Student: The target is a DksA/TraR C4-type zinc finger domain-containing protein from Streptosporangiaceae, and its site combines helices with an adjoining loop.

Target sequence: MGDIRSASRLLGEYQRHTAQLEELRALLHERLTAAREEWRALTEGGREPERPAGDGPVPLAWGRAERARTAVAEIEAAIERLDFGVYGTCGRCGTFIALERLRSVPHTRRCAACDDGRK

Starting minibinder, 89 residues: SVRIEVEAERDGDTLRIRLILLRADQGPRPPRREITIDRSDDEVVHVRIRRIRADGEVDEMDQRFRKTPEAPTPLQQMVSLQIINLAQQ

This is the structural model for those sequences.
Amino acid sequence: MGDIRSASRLLGEYQRHTAQLEELRALLHERLTAAREEWRALTEGGREPERPAGDGPVPLAWGRAERARTAVAEIEAAIERLDFGVYGTCGRCGTFIALERLRSVPHTRRCAACDDGRK
Amino acid sequence: SVRIEVEAERDGDTLRIRLILLRADQGPRPPRREITIDRSDDEVVHVRIRRIRADGEVDEMDQRFRKTPEAPTPLQQMVSLQIINLAQQ
């Protein structure tokens, strides 16, 4: 158990982060809704298109559907991290991901330095 | 008002932190978090977070972070996020 200054510091961090996390949760749900609508439109209610067999050309609809499916999965994973209380932490180095980056790419798992390969 | 109690124990290379949410209207089973931080590996810090809800449901999430000389373990940051998450229960 920490001293009273440690408890006060943790409370201050809690208050500062609460508003930021609620903003980002709303953004993630907005993005999830959009991504799910895109997936539905491309797959007529969620049916997955068959992956093309062989070496023939890949249909444009499959590529777009695959990107939409990936986007849904990434956003869902980010919301899961939010629900568990680990969102906003870089998955490689553990530092906070800059708020500007989270607002731009809310599903990201990496801080800018780790994403650039500098860490 | 909300109060969160913090208990910490070290067992070798493992640190365990318990967070317990206490409210004036809290029932007999307060929600809590158990954070296990295992530093026994030379390259990786393994973090396990257990969420124990008031209804007794338990779920877990694991994270692994790279150890670097320039970036200390983000223990305080992880604890702060868990405090925020727990306080919303």
């Amino acid at each position: 158990m920490g001293d009273i200054r440690s408890a006060s510091r943790l409370l201050g961090e809690y208050q500062r982060h609460t508003a930021q996390l609620e903003e980002l949760r709303a953004l993630l749900h907005e993005r999830l809704t959009a991504a799910r609508e895109e997936w539905r439109a491309l797959t007529e209610g969620g049916r997955e298109p068959e992956r093309p067999a062989g070496d023939g050309p890949v249909p444009l609809a499959w590529g777009r559907a695959e990107r939409a499916r990936t986007a849904v999965a990434e956003i869902e994973a980010a919301i899961e991290r939010l629900d568990f209380g680990v969102y906003g932490t870089c998955g490689r180095c553990g530092t906070f991901i800059a708020l500007e980056r989270l607002r731009s790419v809310p599903h990201t798992r990496r801080c800018a330095a780790c994403d650039d390969g500098r860490k | 008002s909300v109060r969160i109690e913090v208990e910490a124990e070290r067992d070798g290379d493992t640190l365990r932190i318990r967070l317990i949410l206490l409210r004036a209207d809290q029932g007999p089973r307060p929600p809590r978090r158990e954070i296990t931080i295992d530093r026994s590996d030379d390259e990786v810090v393994h973090v396990r977070i257990r969420r124990i809800r008031a209804d007794g449901e338990v779920d877990e999430m694991d994270q692994r972070f790279r150890k670097t000389p320039e970036a200390p373990t983000p223990l305080q940051q992880m604890v702060s996020l868990q405090i925020i998450n727990l306080a919303q229960q």

How are the variants compared?

Tutor: Each round makes substitutions in the working design, the best binder so far, and is judged against it. All structures and changes in binding are computed, not measured.

Student: What affinity change is expected from M61L with Q77F? Binder Met61, on strand 5, lies against target Glu80, Phe84 and Val86, while Gln77, on the binder's helix, meets target Phe96.

Tutor: A decrease. No reliable binding arrangement emerges, so contacts cannot show which substitution is responsible.

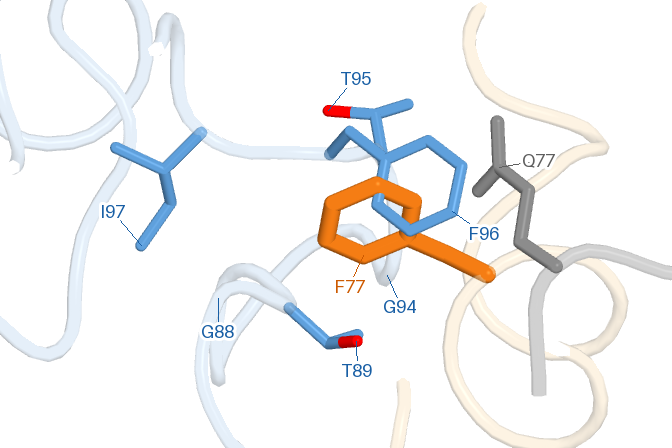
Q77F is overlaid on the earlier pose near target Phe96, with the old side chain gray, the new one orange and target residues blue. In every panel, a dashed line is a polar contact in that particular model; the text goes by what most predictions agree on, which may be fewer bonds.

Student: How does binding shift with L81R and A87P? On the binder's helix, Leu81 touches target Phe96 and Ala87 has no consistent partner.

Tutor: Downward, in the prediction, with the binder's placement uncertain. Arginine may spoil a nonpolar contact, and proline may disrupt the helix.

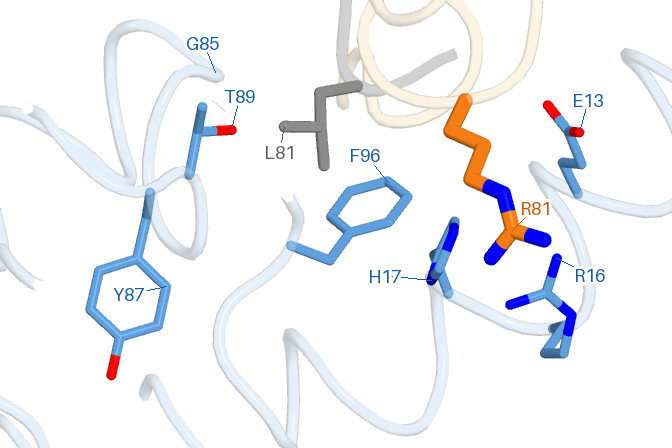
L81R is overlaid on the earlier pose near target His17 and Phe96.

Student: Is the target bound less tightly after P74I and L81N? Binder Pro74 rests on target Gly94, and binder Leu81 on target Phe96.

Tutor: Yes, less tightly as modelled, with no convincing complex. Leucine again gives way to something polar, which may be the cost, though neither round isolates it.

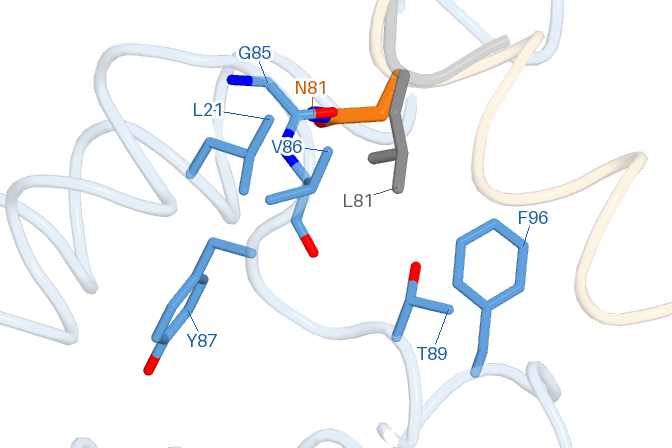
L81N is overlaid on the earlier pose near target Gly85 and Phe96.

Student: Does binding get worse or better with R51A and R66H? Binder Arg51 hydrogen-bonds to target Asp83's backbone. Binder Arg66 pairs backbones with target Arg92, despite their like charges, and touches target Lys119.

Tutor: Worse, the prediction says, and the docking is unclear. Alanine cannot supply arginine's hydrogen bond, which may contribute.

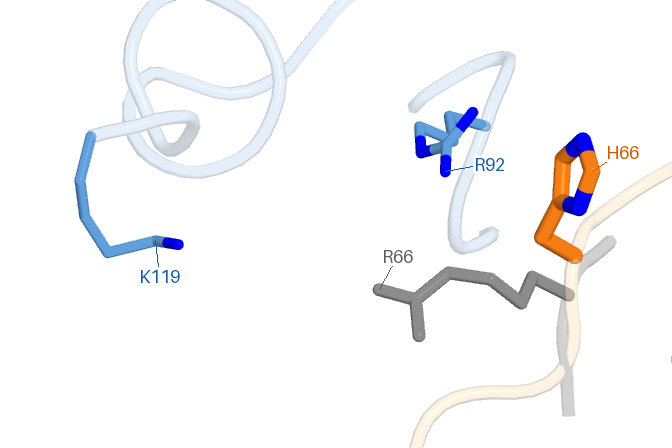
R66H is shown with target Arg92 and Lys119.

Student: Do R64M and A87I make a better binder than the working design? Binder Arg64 grazes target Gly91, and binder Ala87 makes no lasting contact.

Tutor: No, a poorer one is predicted, without a dependable pose. The sparse original contacts don't explain why.

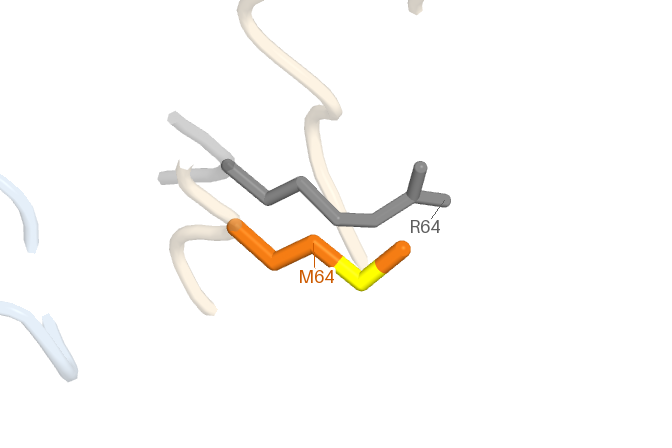
R64M is shown with no target residue close enough to draw.

Student: What is the expected affinity change for D59V with P74T? Binder Asp59 leans on target Phe84, and binder Pro74 on target Gly94.

Tutor: A decrease, with the geometry unresolved. Both replacements of proline accompany losses, so its rigid ring may help, but neither comes alone.

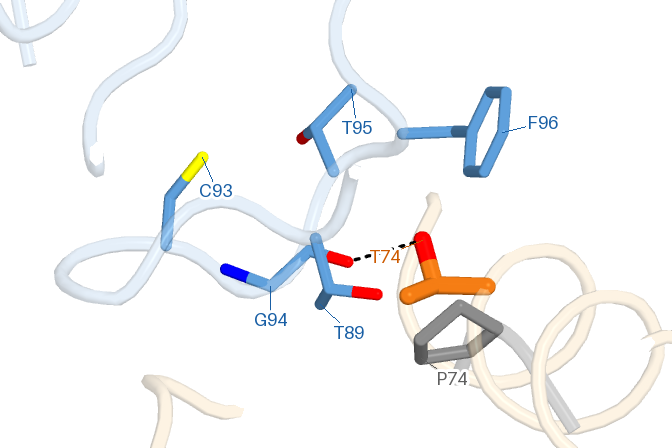
P74T is shown near target Gly94 and Phe96.

Student: How does binding shift, if at all, with E60M and Q82N? Binder Glu60 brushes target Phe84, and binder Gln82 hydrogen-bonds to the backbone of target Phe84 and Gly85.

Tutor: It is predicted to shift upward, and both substitutions enter the working design. The binder repositions: its Met60 still only brushes target Phe84, and its Asn82 keeps just the bond to that residue. Binder Arg33 takes over from Arg51 at target Asp83's backbone, while binder Met61 and Met78 reach target Arg81 and Val86, respectively. The shorter amide may favor this seating, though credit cannot be divided.

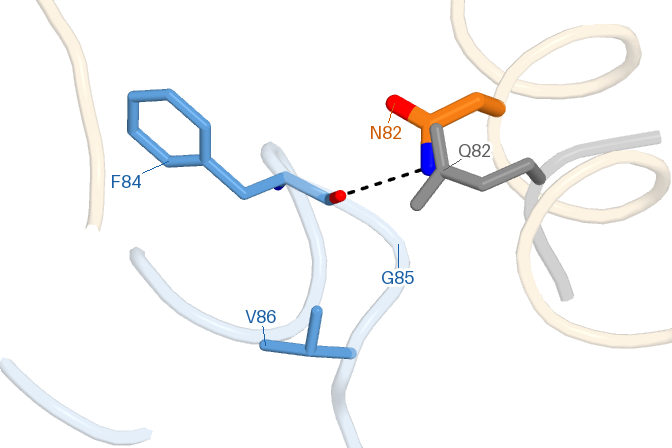
Q82N is shown with target Phe84, Gly85 and Val86.

Student: Is the target held less tightly after D59A and F65A? Binder Asp59 touches target Phe84, and binder Phe65 now covers target Thr89, Cys90 and Gly91.

Tutor: Yes, weaker binding is expected. Binder Ala59 keeps its contact, but Ala65 only skims the target loop, suggesting that the ring's packing is missed.

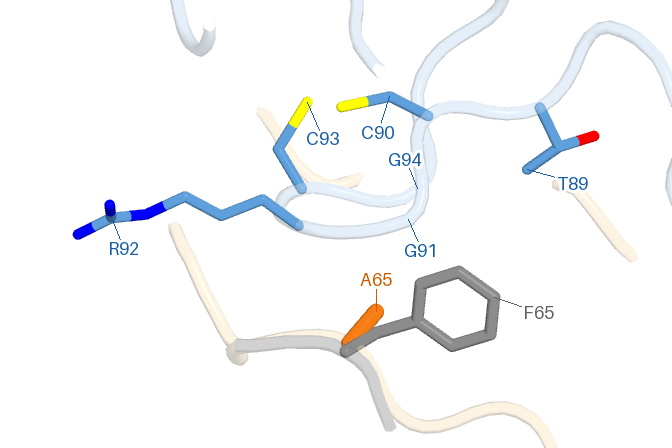
F65A is shown beside the target loop from Thr89 to Gly94.

Student: Is binding worse or better with R51L and Q88T? Binder Arg51 now rests on target Phe84, and binder Gln88 grazes target Thr18 and Glu22.

Tutor: Worse, as computed. Binder Leu51 scarcely reaches target Asp83 and Phe84, and binder Thr88 has no steady partner. Contacts with target Arg81 and Tyr14 are lost elsewhere, so looser packing is a plausible cause.

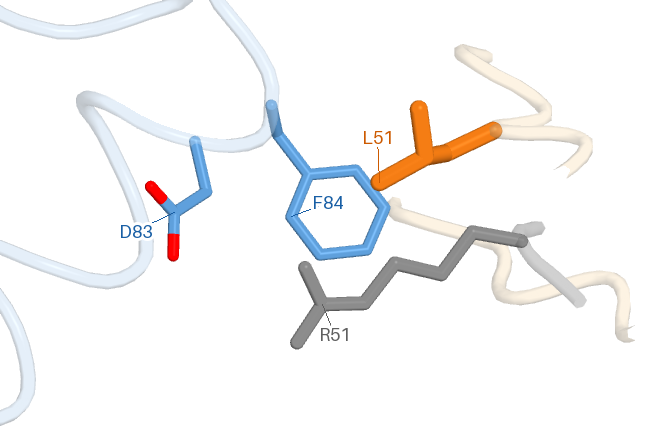
R51L is shown with target Asp83 and Phe84.

Student: Does R51K with I84L outdo the working design? Binder Arg51 contacts target Phe84, and binder Ile84 contacts target Tyr14.

Tutor: No, their predicted binding is on par, and neither substitution is kept. Both contacts persist, probably because each side chain retains its chemical character.

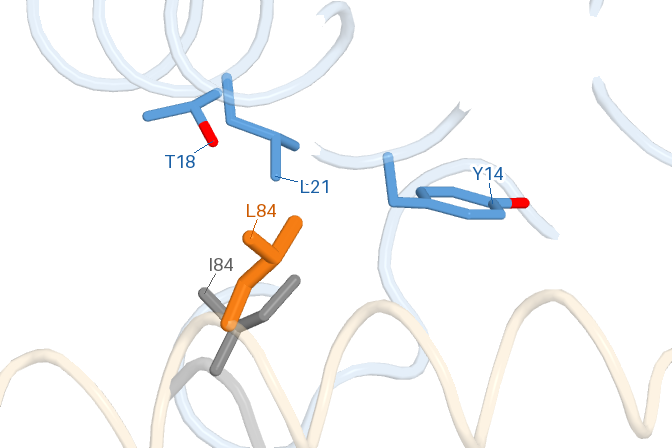
I84L is shown with target Tyr14, Thr18 and Leu21.

Student: What affinity change is expected from F65D with N85D? Binder Phe65 covers target Thr89 to Gly91, and binder Asn85 hydrogen-bonds to the backbone of target Leu82 and Asp83.

Tutor: A large decrease, with no trustworthy pose. The ring is gone, and aspartate cannot donate asparagine's hydrogen bonds and may be repelled by target Asp83. Either substitution could hurt.

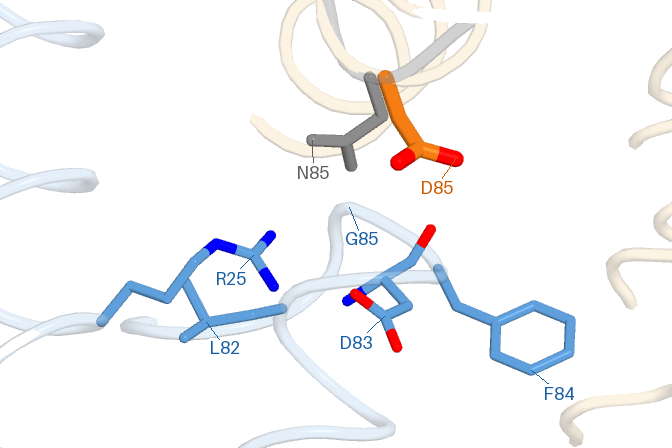
N85D is overlaid on the earlier pose near target Leu82 and Asp83.

Student: How does binding shift with A71Y and N85M? Binder Ala71 just reaches target Cys93, and binder Asn85 makes those same backbone bonds.

Tutor: Predicted binding hardly shifts, so the working design stays. Binder Tyr71 finds no stable partner, and Met85 lightly touches target Leu21, Arg25, Leu82 and Asp83. The asparagine's bonds therefore seem dispensable, pointing to charge or the lost ring in the previous round.

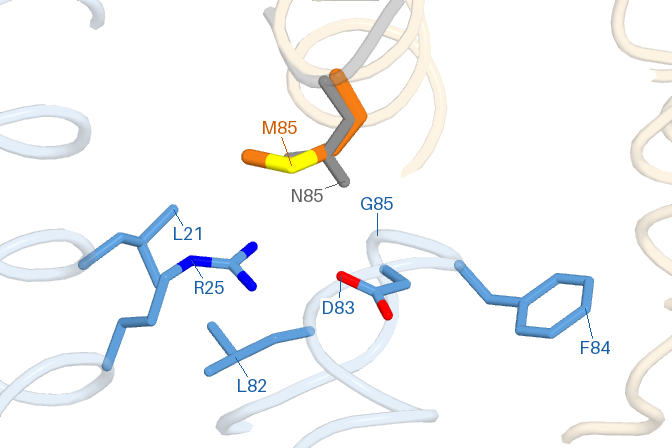
N85M is shown near target Leu21, Arg25, Leu82 and Asp83.

Student: Is the target bound less tightly after Q77D and N82T? Binder Gln77 touches target Phe96, and binder Asn82 bonds to target Phe84's backbone.

Tutor: Yes, far less tightly by prediction, and no clear arrangement forms. Threonine may miss that bond, and aspartate may sit poorly against an aromatic ring.

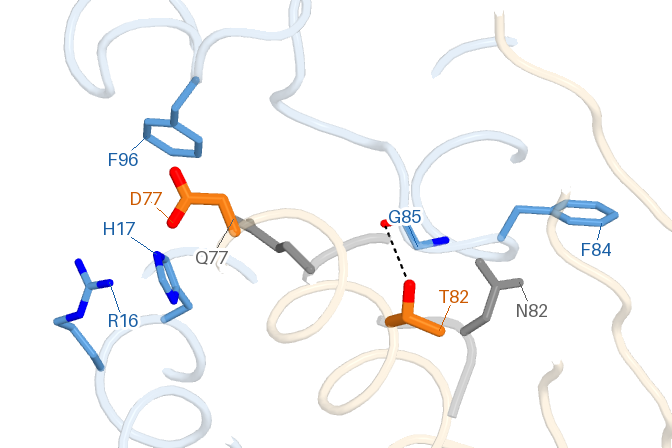
Q77D and N82T are shown near target His17, Phe84 and Phe96.

Student: Does binding worsen or improve with R33N and R51H? Binder Arg33 bonds to target Asp83's backbone, and binder Arg51 lies on target Phe84.

Tutor: It is expected to worsen greatly, with placement uncertain. Losing long, positive side chains beside acidic target Asp83 is a likely reason.

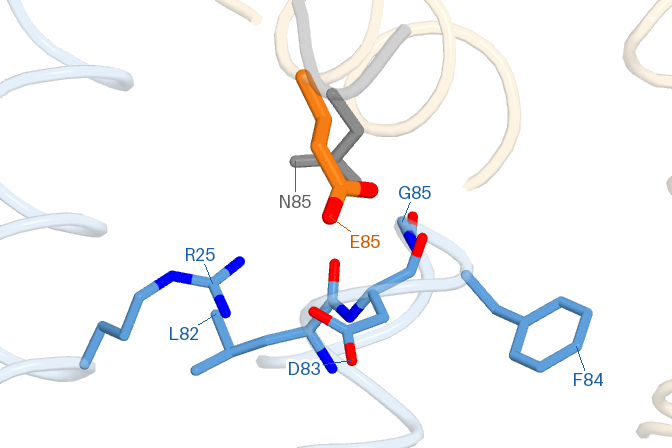
N85E is overlaid on the earlier pose near target Leu82 and Asp83.

Student: That comparison belongs just after the round with R51Y and N85E, made on the same working design. Is the R51Y and N85E version the better binder? Binder Arg51 touches target Phe84, and binder Asn85 bonds to target Leu82 and Asp83.

Tutor: No, it too is predicted to be far poorer, without a credible pose. Removing a positive charge and adding a negative one near target Asp83 may be unfavorable. Neither pair is carried forward.

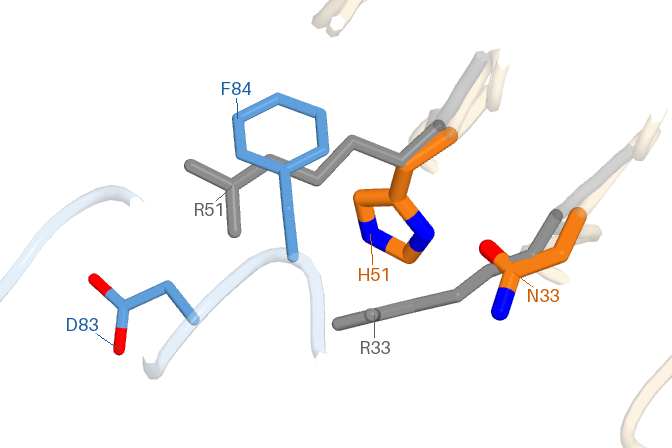
R33N and R51H are overlaid on the earlier pose with target Asp83 and Phe84.

Student: What is the expected affinity change for D59R with I84R? Binder Asp59 meets target Phe84, and binder Ile84 meets target Tyr14.

Tutor: A large increase, and both join the working design. The binder moves, and its Arg59 forms a salt bridge with target Glu80 while still touching target Phe84. Binder Arg33 and Arg51 gain salt bridges to target Asp83. Matching this acidic patch probably helps, although binder Arg84 sits near like-charged target Arg25, and neither substitution is isolated.

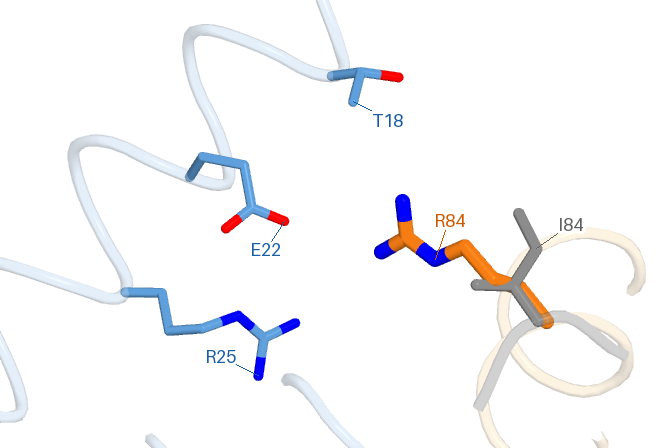
I84R is shown with target Thr18, Glu22 and Arg25, the old binder overlaid on the new pose.

Student: How does binding shift with Q77F and S80L? Binder Gln77 now touches target His17, and binder Ser80 has no regular contact.

Tutor: Upward, as modelled, and both are kept. Binder Phe77 lies against target Glu13, Tyr14 and His17, while binder Leu80 and Leu81 gain contact with target Tyr14. Nonpolar packing on this helix probably helps. Q77F accompanies a loss in the first round, so its partner substitution or the pose may matter.

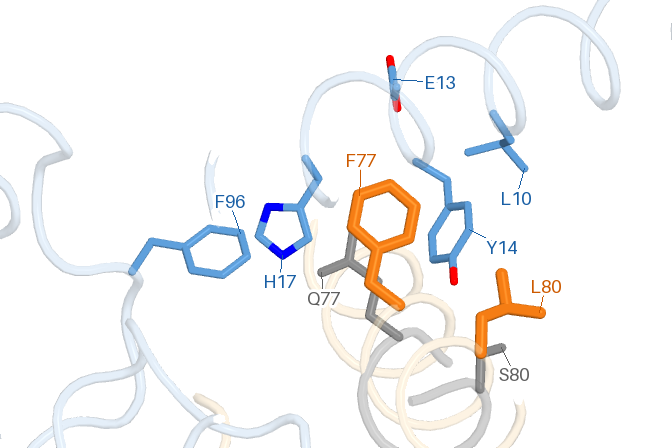
Q77F and S80L are shown near target Glu13, Tyr14 and His17.

Student: Is the target held less tightly after M61S and F65Y? Binder Met61 nestles among target Glu80, Arg81, Phe84 and Val86, and binder Phe65 touches target Thr89.

Tutor: Yes, far weaker binding is predicted, with no well-defined complex. Serine probably cannot fill methionine's space, though tyrosine's hydroxyl may also interfere.

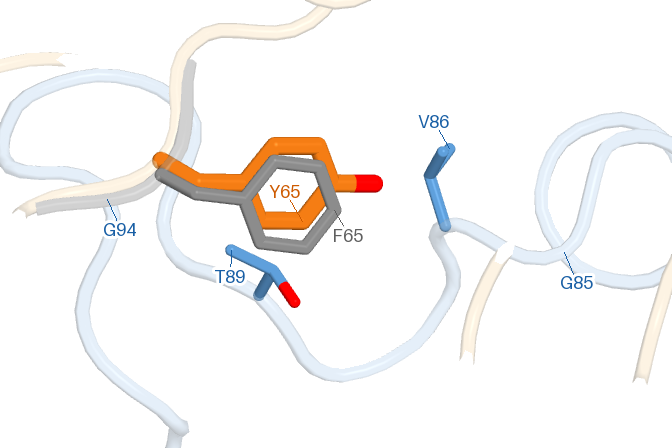
F65Y is overlaid on the earlier pose near target Val86 and Thr89.

Student: Which design is best overall?

Tutor: The one carrying D59R, E60M, Q77F, S80L, Q82N and I84R. Its predicted binding is far better than the start's, and its interface is confidently modelled.

Its sequence: SVRIEVEAERDGDTLRIRLILLRADQGPRPPRREITIDRSDDEVVHVRIRRIRADGEVRMMDQRFRKTPEAPTPLQFMVLLNIRNLAQQ

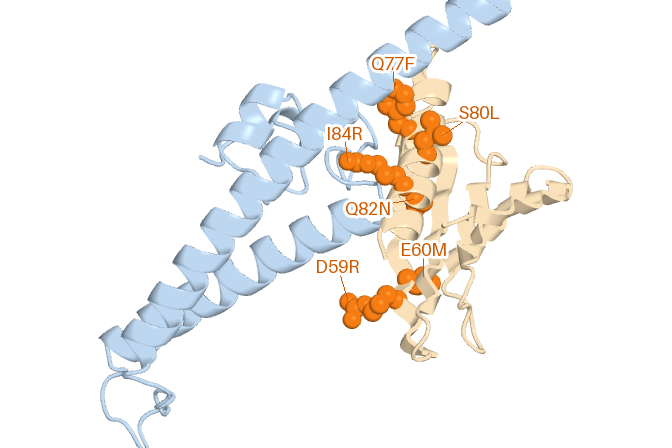
The final complex shows the target in pale blue and the binder in pale orange, with side chains that differ from the start as orange spheres.

Student: What does this target want from a binder?

Tutor: The predictions favor long, positive side chains at binder positions 33, 51 and 59, facing target Asp83 and Glu80. They favor nonpolar packing alongside, with binder Ile49 and Met61 on target Phe84 and binder Phe65 on the target loop.

On the binder's helix, they favor Phe77, Leu80 and Leu81 around target Tyr14, Pro74 against target Phe96, and Asn82 bonding to target Phe84's backbone. Binder Arg84 ends up in a salt bridge with target Glu22, and binder position 85 appears to accept asparagine or methionine.

They disfavor variants that shrink binder positions 61 or 65, remove the positive charge at 33 or 51, make 81 polar, or put acids at 77 or 85. Because the substitutions come in pairs, each single-position preference remains an inference.